# Shaping a minibinder against a papain-family protein

A tryptophan on a loop at the very start of the target chain marks one end of this binding site. The target is a peptidase C1A papain C-terminal domain-containing protein from Chelicerata, and the binder is a helical minibinder of 94 residues.

Target sequence: MWRGRVPANEDDIIQEIYANGPVQALILVKEDFFLYRSGVYKIMRISETLPSEFRRSGWHSVSILGWGVDRSQYRPIKNWLCANSWGHGWGENGYFRIVRGEDESQIESFVLAVWG

Starting binder: NKLTKKEARELLNIAKKRVKKIKKIVKKVKNPKKAYALAEKKGRGLYAEVMRNLDLLIQSDLSPEEQREFIEEYIDILDDMLRFVKRVKKKKNQ

The predicted pose of the binder on its target:
């Protein structure tokens, strides 16, 4: 069964992961992402208002493994659980969590199913 | 060593031509079940080609905006191929 491209929305991505497992996503990372250590990542608004010469960014490929809700804060935060490729010393043992449902870093825009 | 803009365009054009060739080949198959199996097989090959090209693209020195333009074109290619495979599947189910 061919499953190449996943439609760019939260619910279709969830259904794909639930039925068929992890997917690949192309995300647009900014400089603050390199400083991520733990928690649910969301880009700082200040970096969005800086002139372009002070905003370094690049496309990066990650795996989306699952989804969840972080209830450690006053308001629950929906998130994607993702695997990065920068070693287990980065982030949460090589993984990161990122805000779900807001197309944060365009994580919901360019999602590709793994062949299988 | 890194992919140039010209080379990125060439790879994209090759992928576009492959979609046209796949559609032509599949349309020649009269048996609907065999046509669907062929479309699925060729779609797998196209997906693998697109994934390789995307990896080369994001590692290039092109600006993020230039890379995004190519990414969007590759997504359009995959969407077009998926729509085609779905049409072949409907004929198989008739």
């Amino acid at each position: 069964m061919w499953r190449g491209r996943v439609p760019a929305n939260e619910d279709d991505i969830i259904q794909e992961i639930y039925a068929n497992g992890p997917v690949q996503a192309l995300i647009l990372v900014k400089e603050d992402f390199f400083l991520y250590r733990s928690g649910v990542y969301k880009i700082m608004r200040i970096s969005e208002t800086l002139p372009s010469e002070f905003r370094r960014s690049g496309w990066h490929s990650v795996s989306i493994l699952g989804w969840g809700v972080d209830r450690s804060q006053y308001r629950p935060i929906k998130n994607w659980l993702c695997a990065n490729s920068w070693g287990h010393g980065w982030g949460e043992n090589g993984y990161f969590r990122i805000v779900r449902g807001e197309d944060e870093s365009q994580i919901e825009s360019f999602v590709l199913a793994v062949w299988g | 060593n890194k992919l140039t803009k010209k080379e990125a365009r060439e790879l994209l054009n090759i992928a576009k031509k492959r979609v046209k060739k796949i559609k032509k080949i599949v349309k020649k198959v009269k048996n609907p079940k065999k046509a669907y199996a062929l479309a699925e097989k060729k779609g797998r090959g196209l997906y693998a080609e697109v994934m390789r090209n995307l990896d080369l693209l994001i590692q290039s020195d092109l600006s993020p905006e230039e890379q995004r333009e190519f990414i969007e074109e590759y997504i359009d290619i995959l969407d077009d191929m998926l729509r085609f495979v779905k049409r072949v599947k409907k004929k198989k189910n008739q």

All structures and outcomes here are computed, and none has been confirmed by experiment.

That tryptophan is the target's W2, which the binder's E40, M81 and L82 contact at the outset. Across the middle of the site, the binder's second and third helices cover the target's L26, F110 and L112, while binder D79 forms a salt bridge with target R5. At the other end, the binder's I58, Q67, R68 and I71 gather around target W59.

Each variant is made from the current lead, the best design so far, and its mutations are carried forward only if it beats that lead.

## The tryptophans at either end of the site

Would you call L to W at position 78 a gain or a loss for binding? A loss, by the prediction. The binder's L78, on the third helix, only grazes target W2 and L112. The tryptophan rests against target L112 and W115 and hydrogen bonds to the backbone of A113, but binder Y47 loses its own bond to that backbone. The new contacts may come at the cost of an arrangement that already fits.

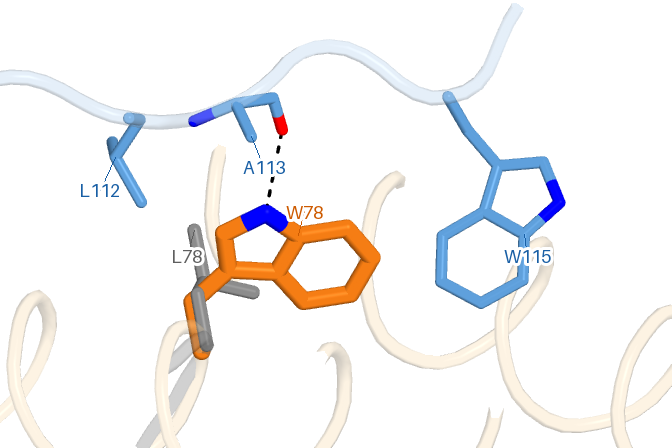
L to W at position 78 near target L112, A113 and W115, with the old binder laid onto the new pose, the old side chain gray, the new one orange and target residues blue. Only one of the repeated predictions is pictured each time, with dashes for its possible hydrogen bonds; the text goes by what most predictions agree on, which may be fewer bonds.

Does G to Y at position 43, together with L to W at position 54, make a weaker or stronger partner for the target? Far weaker, the prediction says. On the binder's second helix, G43 lies just within reach of target W2 and W115, and L54 sits against target L26. The variant cannot be placed reliably on the target. Crowding by the large rings is plausible, though either mutation could be responsible.

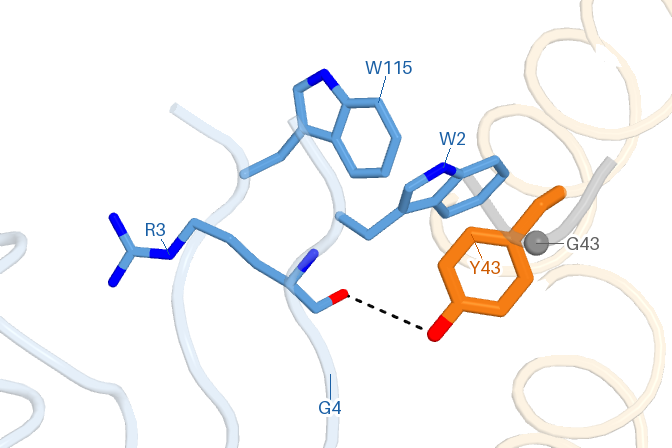
G to Y at position 43, with target W2, R3, G4 and W115.

In which direction do E to Y at position 40 and R to H at position 68 push binding? Nowhere much; predicted binding stays put. Binder E40 touches target M1 and hydrogen bonds to the W2 backbone, whereas tyrosine lies against W2 and W115 and bonds to the backbone of G116. Binder H68 keeps the arginine's contact with target W59, drops its hydrogen bond to Q106 and picks up F110. These trades may roughly cancel.

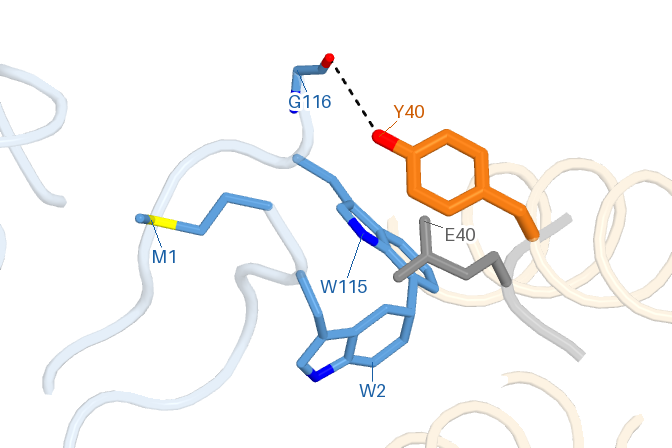
E to Y at position 40, with target M1, W2, W115 and G116.

Is P to L at position 64, with R to G at position 68, an upgrade over the current lead? No, it is a steep predicted downgrade. Early in the third helix, the backbone of binder P64 hydrogen bonds to target W59, while R68 leans on that ring and bonds to target Q106. No trustworthy complex emerges for the variant. Glycine removes a side chain and tends to loosen helices, but losing the proline may matter too.

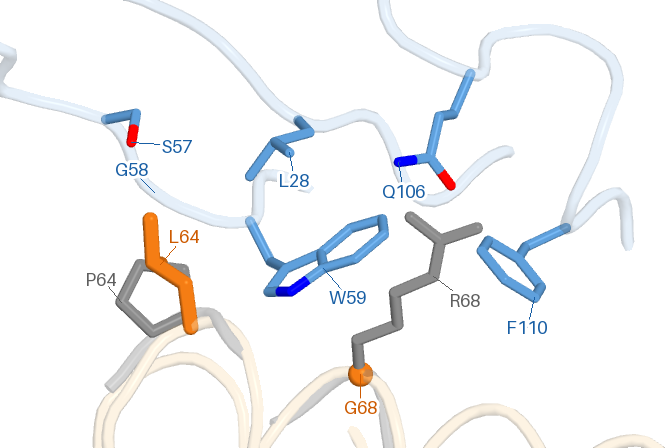
P to L at position 64 and R to G at position 68, with target residues including W59, Q106 and F110.

Would you agree that G to T at position 43 makes a better binder? The prediction disagrees; it binds worse. Threonine turns the glycine's faint brush with target W2 into real contact, so the contacts alone do not explain the loss. Space may be tight here, and a side chain that branches close to the backbone can also sit poorly in a helix.

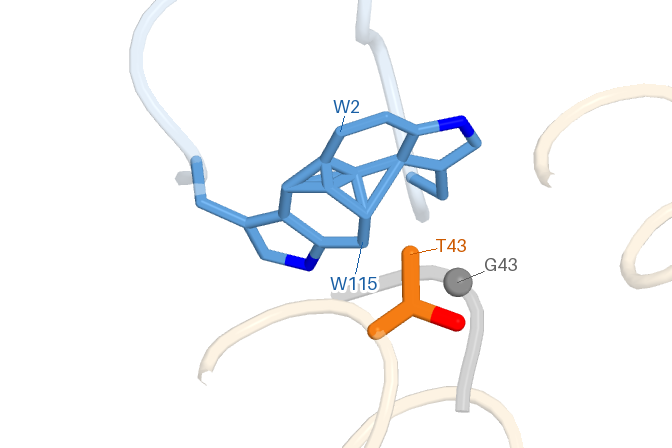
G to T at position 43, with target W2 and W115.

## The target's L26, W59 and F110

In your view, is I to V at position 71, with L to M at position 78, a gain or a loss? A large computed loss. Binder I71 spans target L26, W59 and F110, while L78 only skims W2 and L112. Both mutations look mild, yet the variant's position on the target becomes uncertain. Valine may be too short to fill the same space, although the flexible methionine could share the blame.

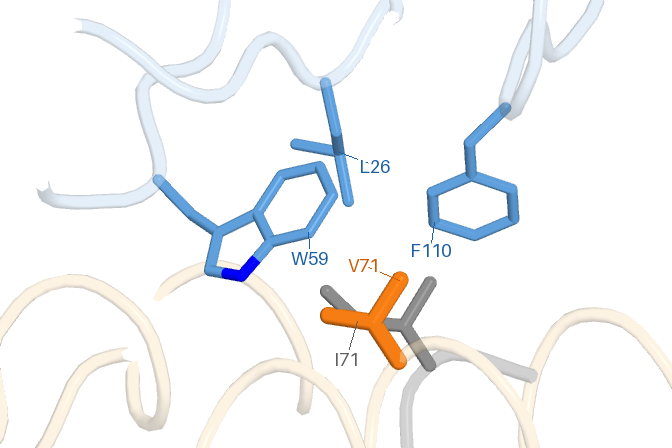
I to V at position 71, with target L26, W59 and F110.

Is the variant with L to A at position 54 a weaker or stronger partner? Much weaker, as modelled. Binder L54 covers target L26, a pairing of leucines that shields both from water. With alanine, no dependable binding arrangement is found. Since this mutation comes alone, it points directly to the leucine's importance, probably as a filler of space that a methyl group leaves open.

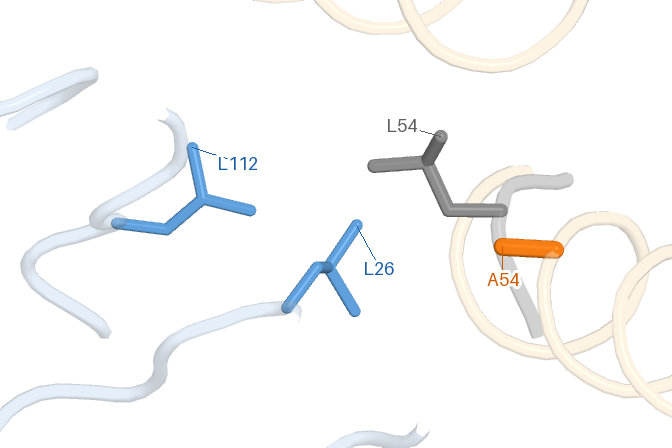
L to A at position 54, with target L26 and L112.

Which way does Q to W at position 67 push binding? Sharply downward, in the prediction. Binder Q67 lies along target W59, and another tryptophan might seem a natural stacking partner. The variant has no clear placement on the target, however, so perhaps the rigid ring cannot fit where the slender glutamine does.

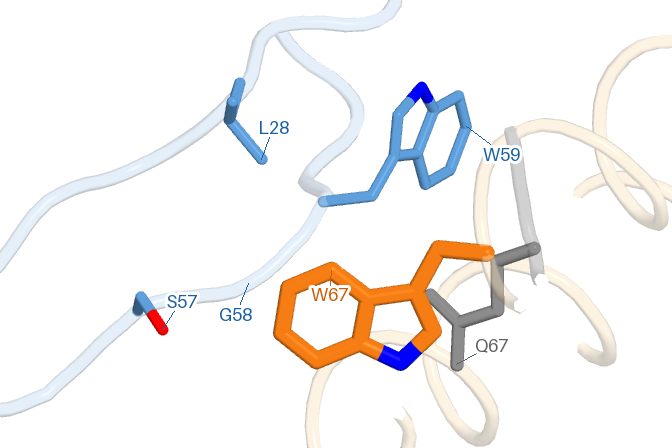
Q to W at position 67, with target L28, S57, G58 and W59.

Do Q to N at position 67 and I to N at position 75 upgrade the current lead? No, they amount to a major predicted downgrade. The first shortens the binder's side chain beside target W59. The second puts a polar amide where isoleucine meets target R5 and F110. The complex is too uncertain to read, but either mutation could leave hydrophobic target surface poorly covered.

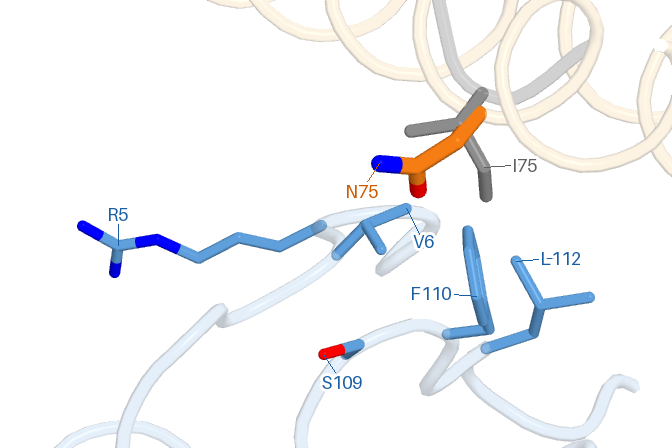
I to N at position 75, with target R5, V6, S109, F110 and L112.

## The rim of the site and the target's N-terminal loop

Suppose someone claims that E to K at position 40 improves binding: do you agree? Disagree; it is expected to bind worse. Binder E40 touches target M1 and hydrogen bonds to the backbone of W2, while lysine keeps no lasting contact with the target. Glutamate and the earlier tyrosine each find a backbone partner, which suggests that some foothold here is useful.

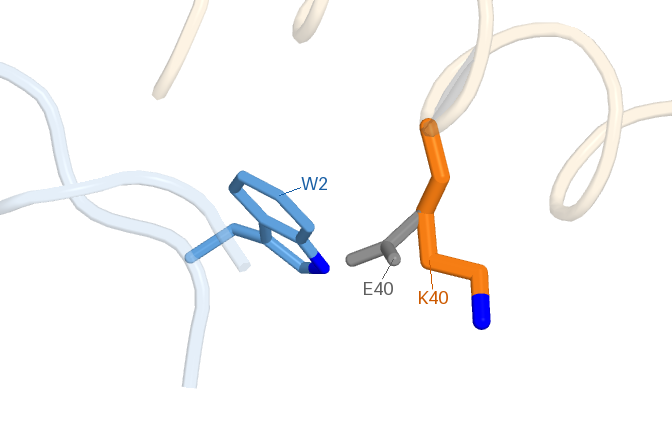
E to K at position 40 near target W2, with the old binder laid onto the new pose.

Would you count E to Q at position 72, with L to K at position 78, as a gain or a loss? A heavy loss, as computed. Binder E72 rests on target F110, and L78 sits at the fringe of W2 and L112. The variant yields no credible complex. Lysine may bring an unwelcome charge near nonpolar surface and the target's positive R5, though the effect of neutralizing E72 cannot be separated out.

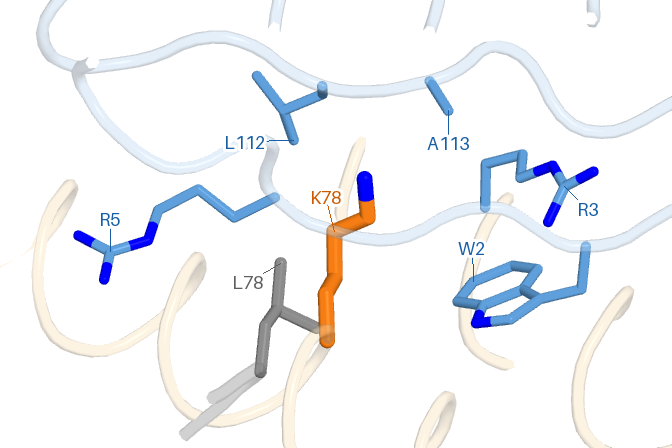
L to K at position 78, with target W2, R3, R5, L112 and A113.

Do R to K at position 68 and L to E at position 82 make a weaker or stronger partner? Stronger, by the prediction, and this variant becomes the current lead. Binder K68 keeps the contact with target W59 and the hydrogen bond to Q106, and it also reaches F110. Its carbon chain plausibly suits the rings while its amine serves the polar partner. Binder E82 lies against target W2, as the leucine did. Either mutation could supply the gain.

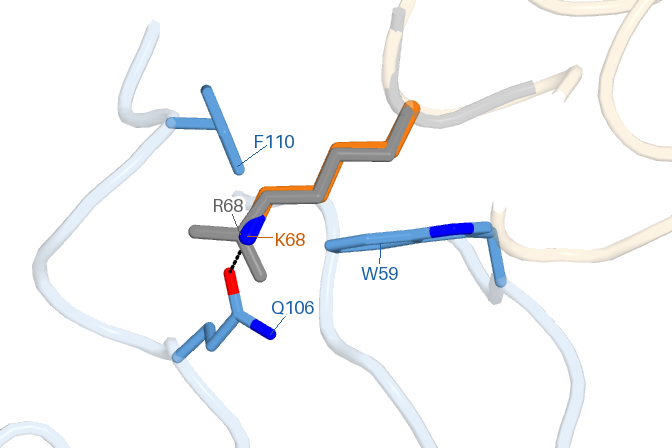
R to K at position 68, with target W59, Q106 and F110.

In which direction does E to Q at position 82 move binding? Neither up nor down, as modelled. The binder's glutamine still touches target W2 and adds a hydrogen bond to the backbone of R5, with no evident benefit. A negative charge therefore seems unnecessary at this position. The current lead keeps E82.

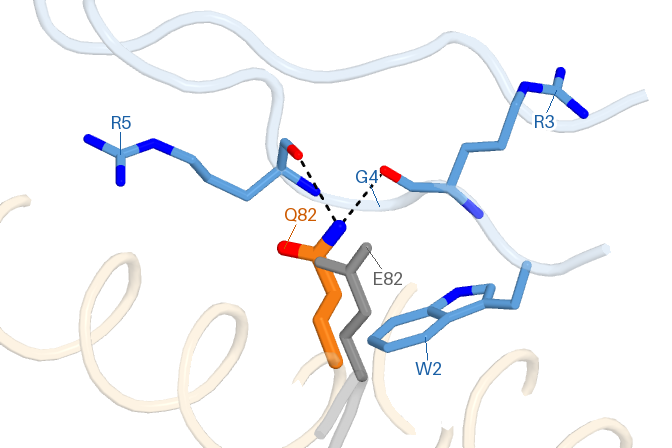
E to Q at position 82, with target W2, R3, G4 and R5.

## The hydrophobic middle

Is L to F at position 54, with Q to N at position 67, an upgrade? No, the prediction is a severe downgrade. Binder F54 retains target L26 and adds L112, but N67 nearly lets go of target W59, and binder K68 loses its hydrogen bond to Q106. The shorter amide may loosen the hold around W59, or the larger ring may shift the helices. Every variant so far that changes either position fares far worse.

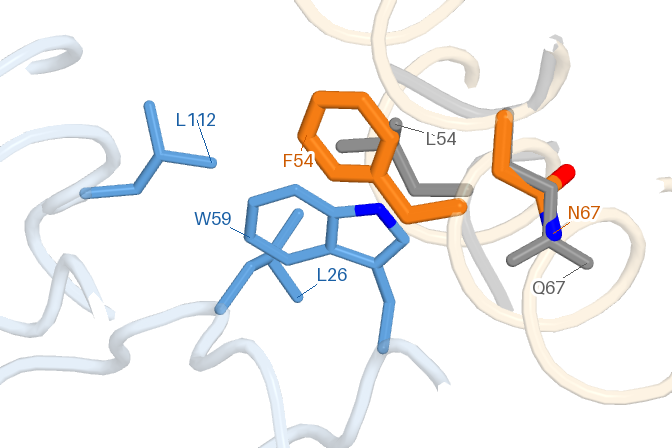
L to F at position 54 and Q to N at position 67, with target L26, W59 and L112.

Would you accept the claim that I to W at position 71 gives a better binder? Reject it; predicted binding is far worse. Binder I71 nestles among target L26, W59 and F110, and with tryptophan the complex can no longer be modelled with confidence. Together with the earlier valine variant, this hints at a space closely matched to isoleucine.

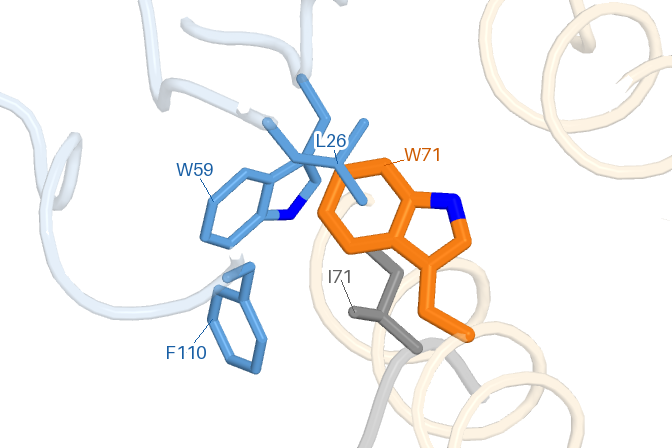
I to W at position 71, with target L26, W59 and F110.

What do you make of R to V at position 18 with I to F at position 75, a gain or a loss? A predicted gain, and both mutations pass into the current lead. Just before this change, binder I75 has steady contact only with target R5. Phenylalanine keeps that and extends over F110, V111 and L112, while binder Y47 also gains contact with L112. Position 18, on the first helix, has no steady target contact in either form. The ring's wider hydrophobic coverage is the likelier cause, although no variant isolates it.

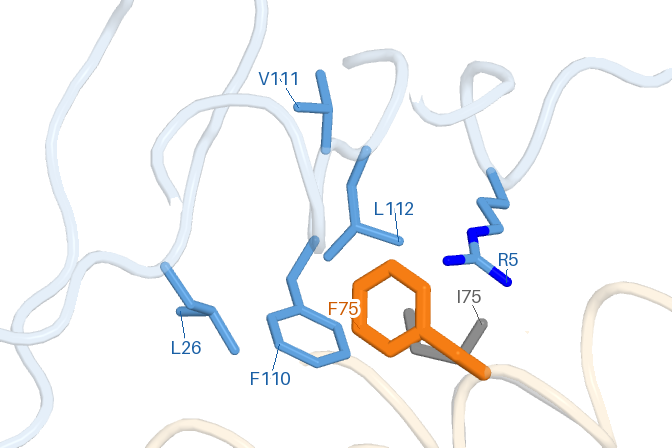
I to F at position 75, with target R5, L26, F110, V111 and L112.

## Around the target's W2, G4 and R5

Is the variant with Y to F at position 47 and K to R at position 89 weaker or stronger? Apparently neither, as computed. Binder Y47 touches target W2, G4, L112 and W115 and hydrogen bonds to the A113 backbone. Phenylalanine, lacking the hydroxyl, keeps only G4 and L112. Binder R89 settles against target M1, which the lysine hardly reaches. Either the tyrosine's extra contacts are worth little or the arginine makes up for them.

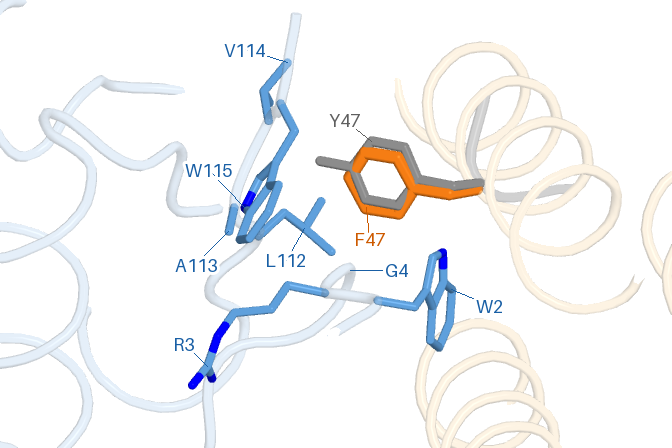
Y to F at position 47, with target residues including W2, G4, L112, A113 and W115.

Where does Y to T at position 47 push binding? Upward, in the prediction, making this variant the current lead. Threonine gives up the tyrosine's broad contacts and its bond to target A113, and hydrogen bonds to target W2 instead. Binder R44 now meets target W2, binder M51 trades target Q24 for V114, and binder L78 reaches target G4, although binder E40 loses a bond to the M1 backbone. The smaller side chain may let its neighbours settle more snugly.

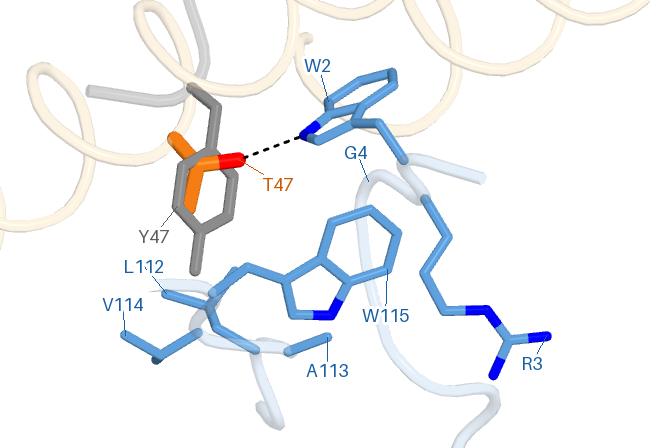
Y to T at position 47, with target residues including W2, G4, L112, A113 and V114.

Is D to S at position 76 an upgrade over the current lead? No, it is a predicted sideways move, and D76 stays. Aspartate and serine alike make only glancing contact with target R5. The charge here probably matters little, since the binder's salt bridge to that arginine comes from D79.

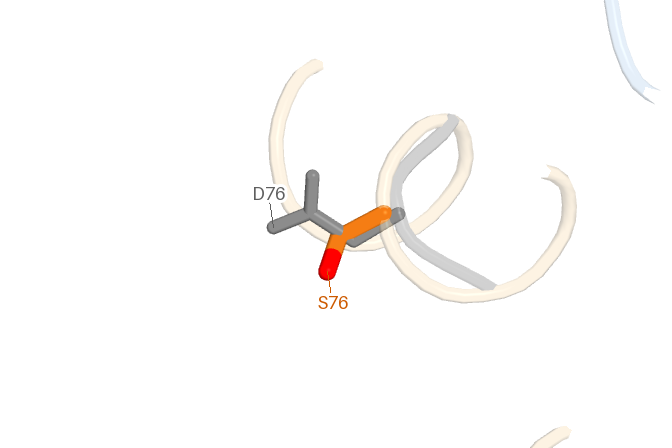
D to S at position 76, with no target residue near enough to be drawn.

## The whole interface

The best design overall carries R to V at position 18, Y to T at position 47, R to K at position 68, I to F at position 75 and L to E at position 82. It is predicted to bind far better than the starting binder, and its interface is modelled with confidence.

Final binder: NKLTKKEARELLNIAKKVVKKIKKIVKKVKNPKKAYALAEKKGRGLTAEVMRNLDLLIQSDLSPEEQKEFIEEYFDILDDMERFVKRVKKKKNQ

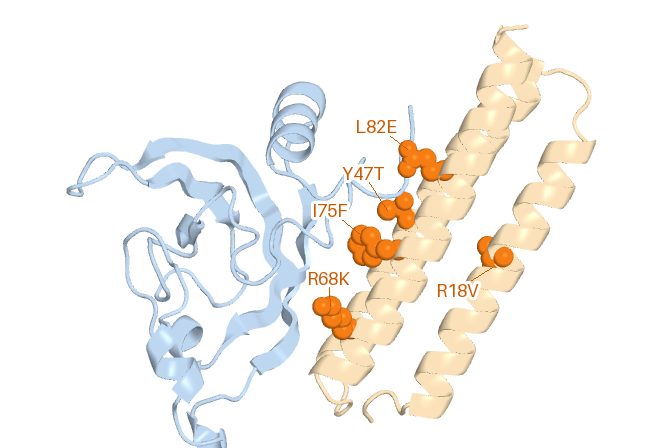
The final complex, with the target pale blue, the binder pale orange and the side chains that differ from the start as orange spheres.

The predictions favor a closely fitted hydrophobic middle: leucine at binder position 54 against target L26, and isoleucine at 71 among L26, W59 and F110. Phenylalanine at 75 extends that coverage to V111 and L112. Beside target W59, they favor glutamine at 67 and a long side chain at 68 that can also hydrogen bond to Q106. The support for both F75 and K68 comes from paired mutations.

Around target W2, the predictions favor glycine at binder position 43 and a small hydrogen-bonding threonine at 47. Position 40 appears to need a side chain that keeps hold of the target, as glutamate does, and 82 accepts glutamate or glutamine. The salt bridge from binder D79 to target R5 is present in both the starting and final designs, though no variant tests it.

The predictions argue against alanine at binder position 54, threonine at 43, lysine at 40, and tryptophan at 67, 71 or 78. On this surface, they favor side chains that fit alongside their neighbours over those that simply touch more of the target.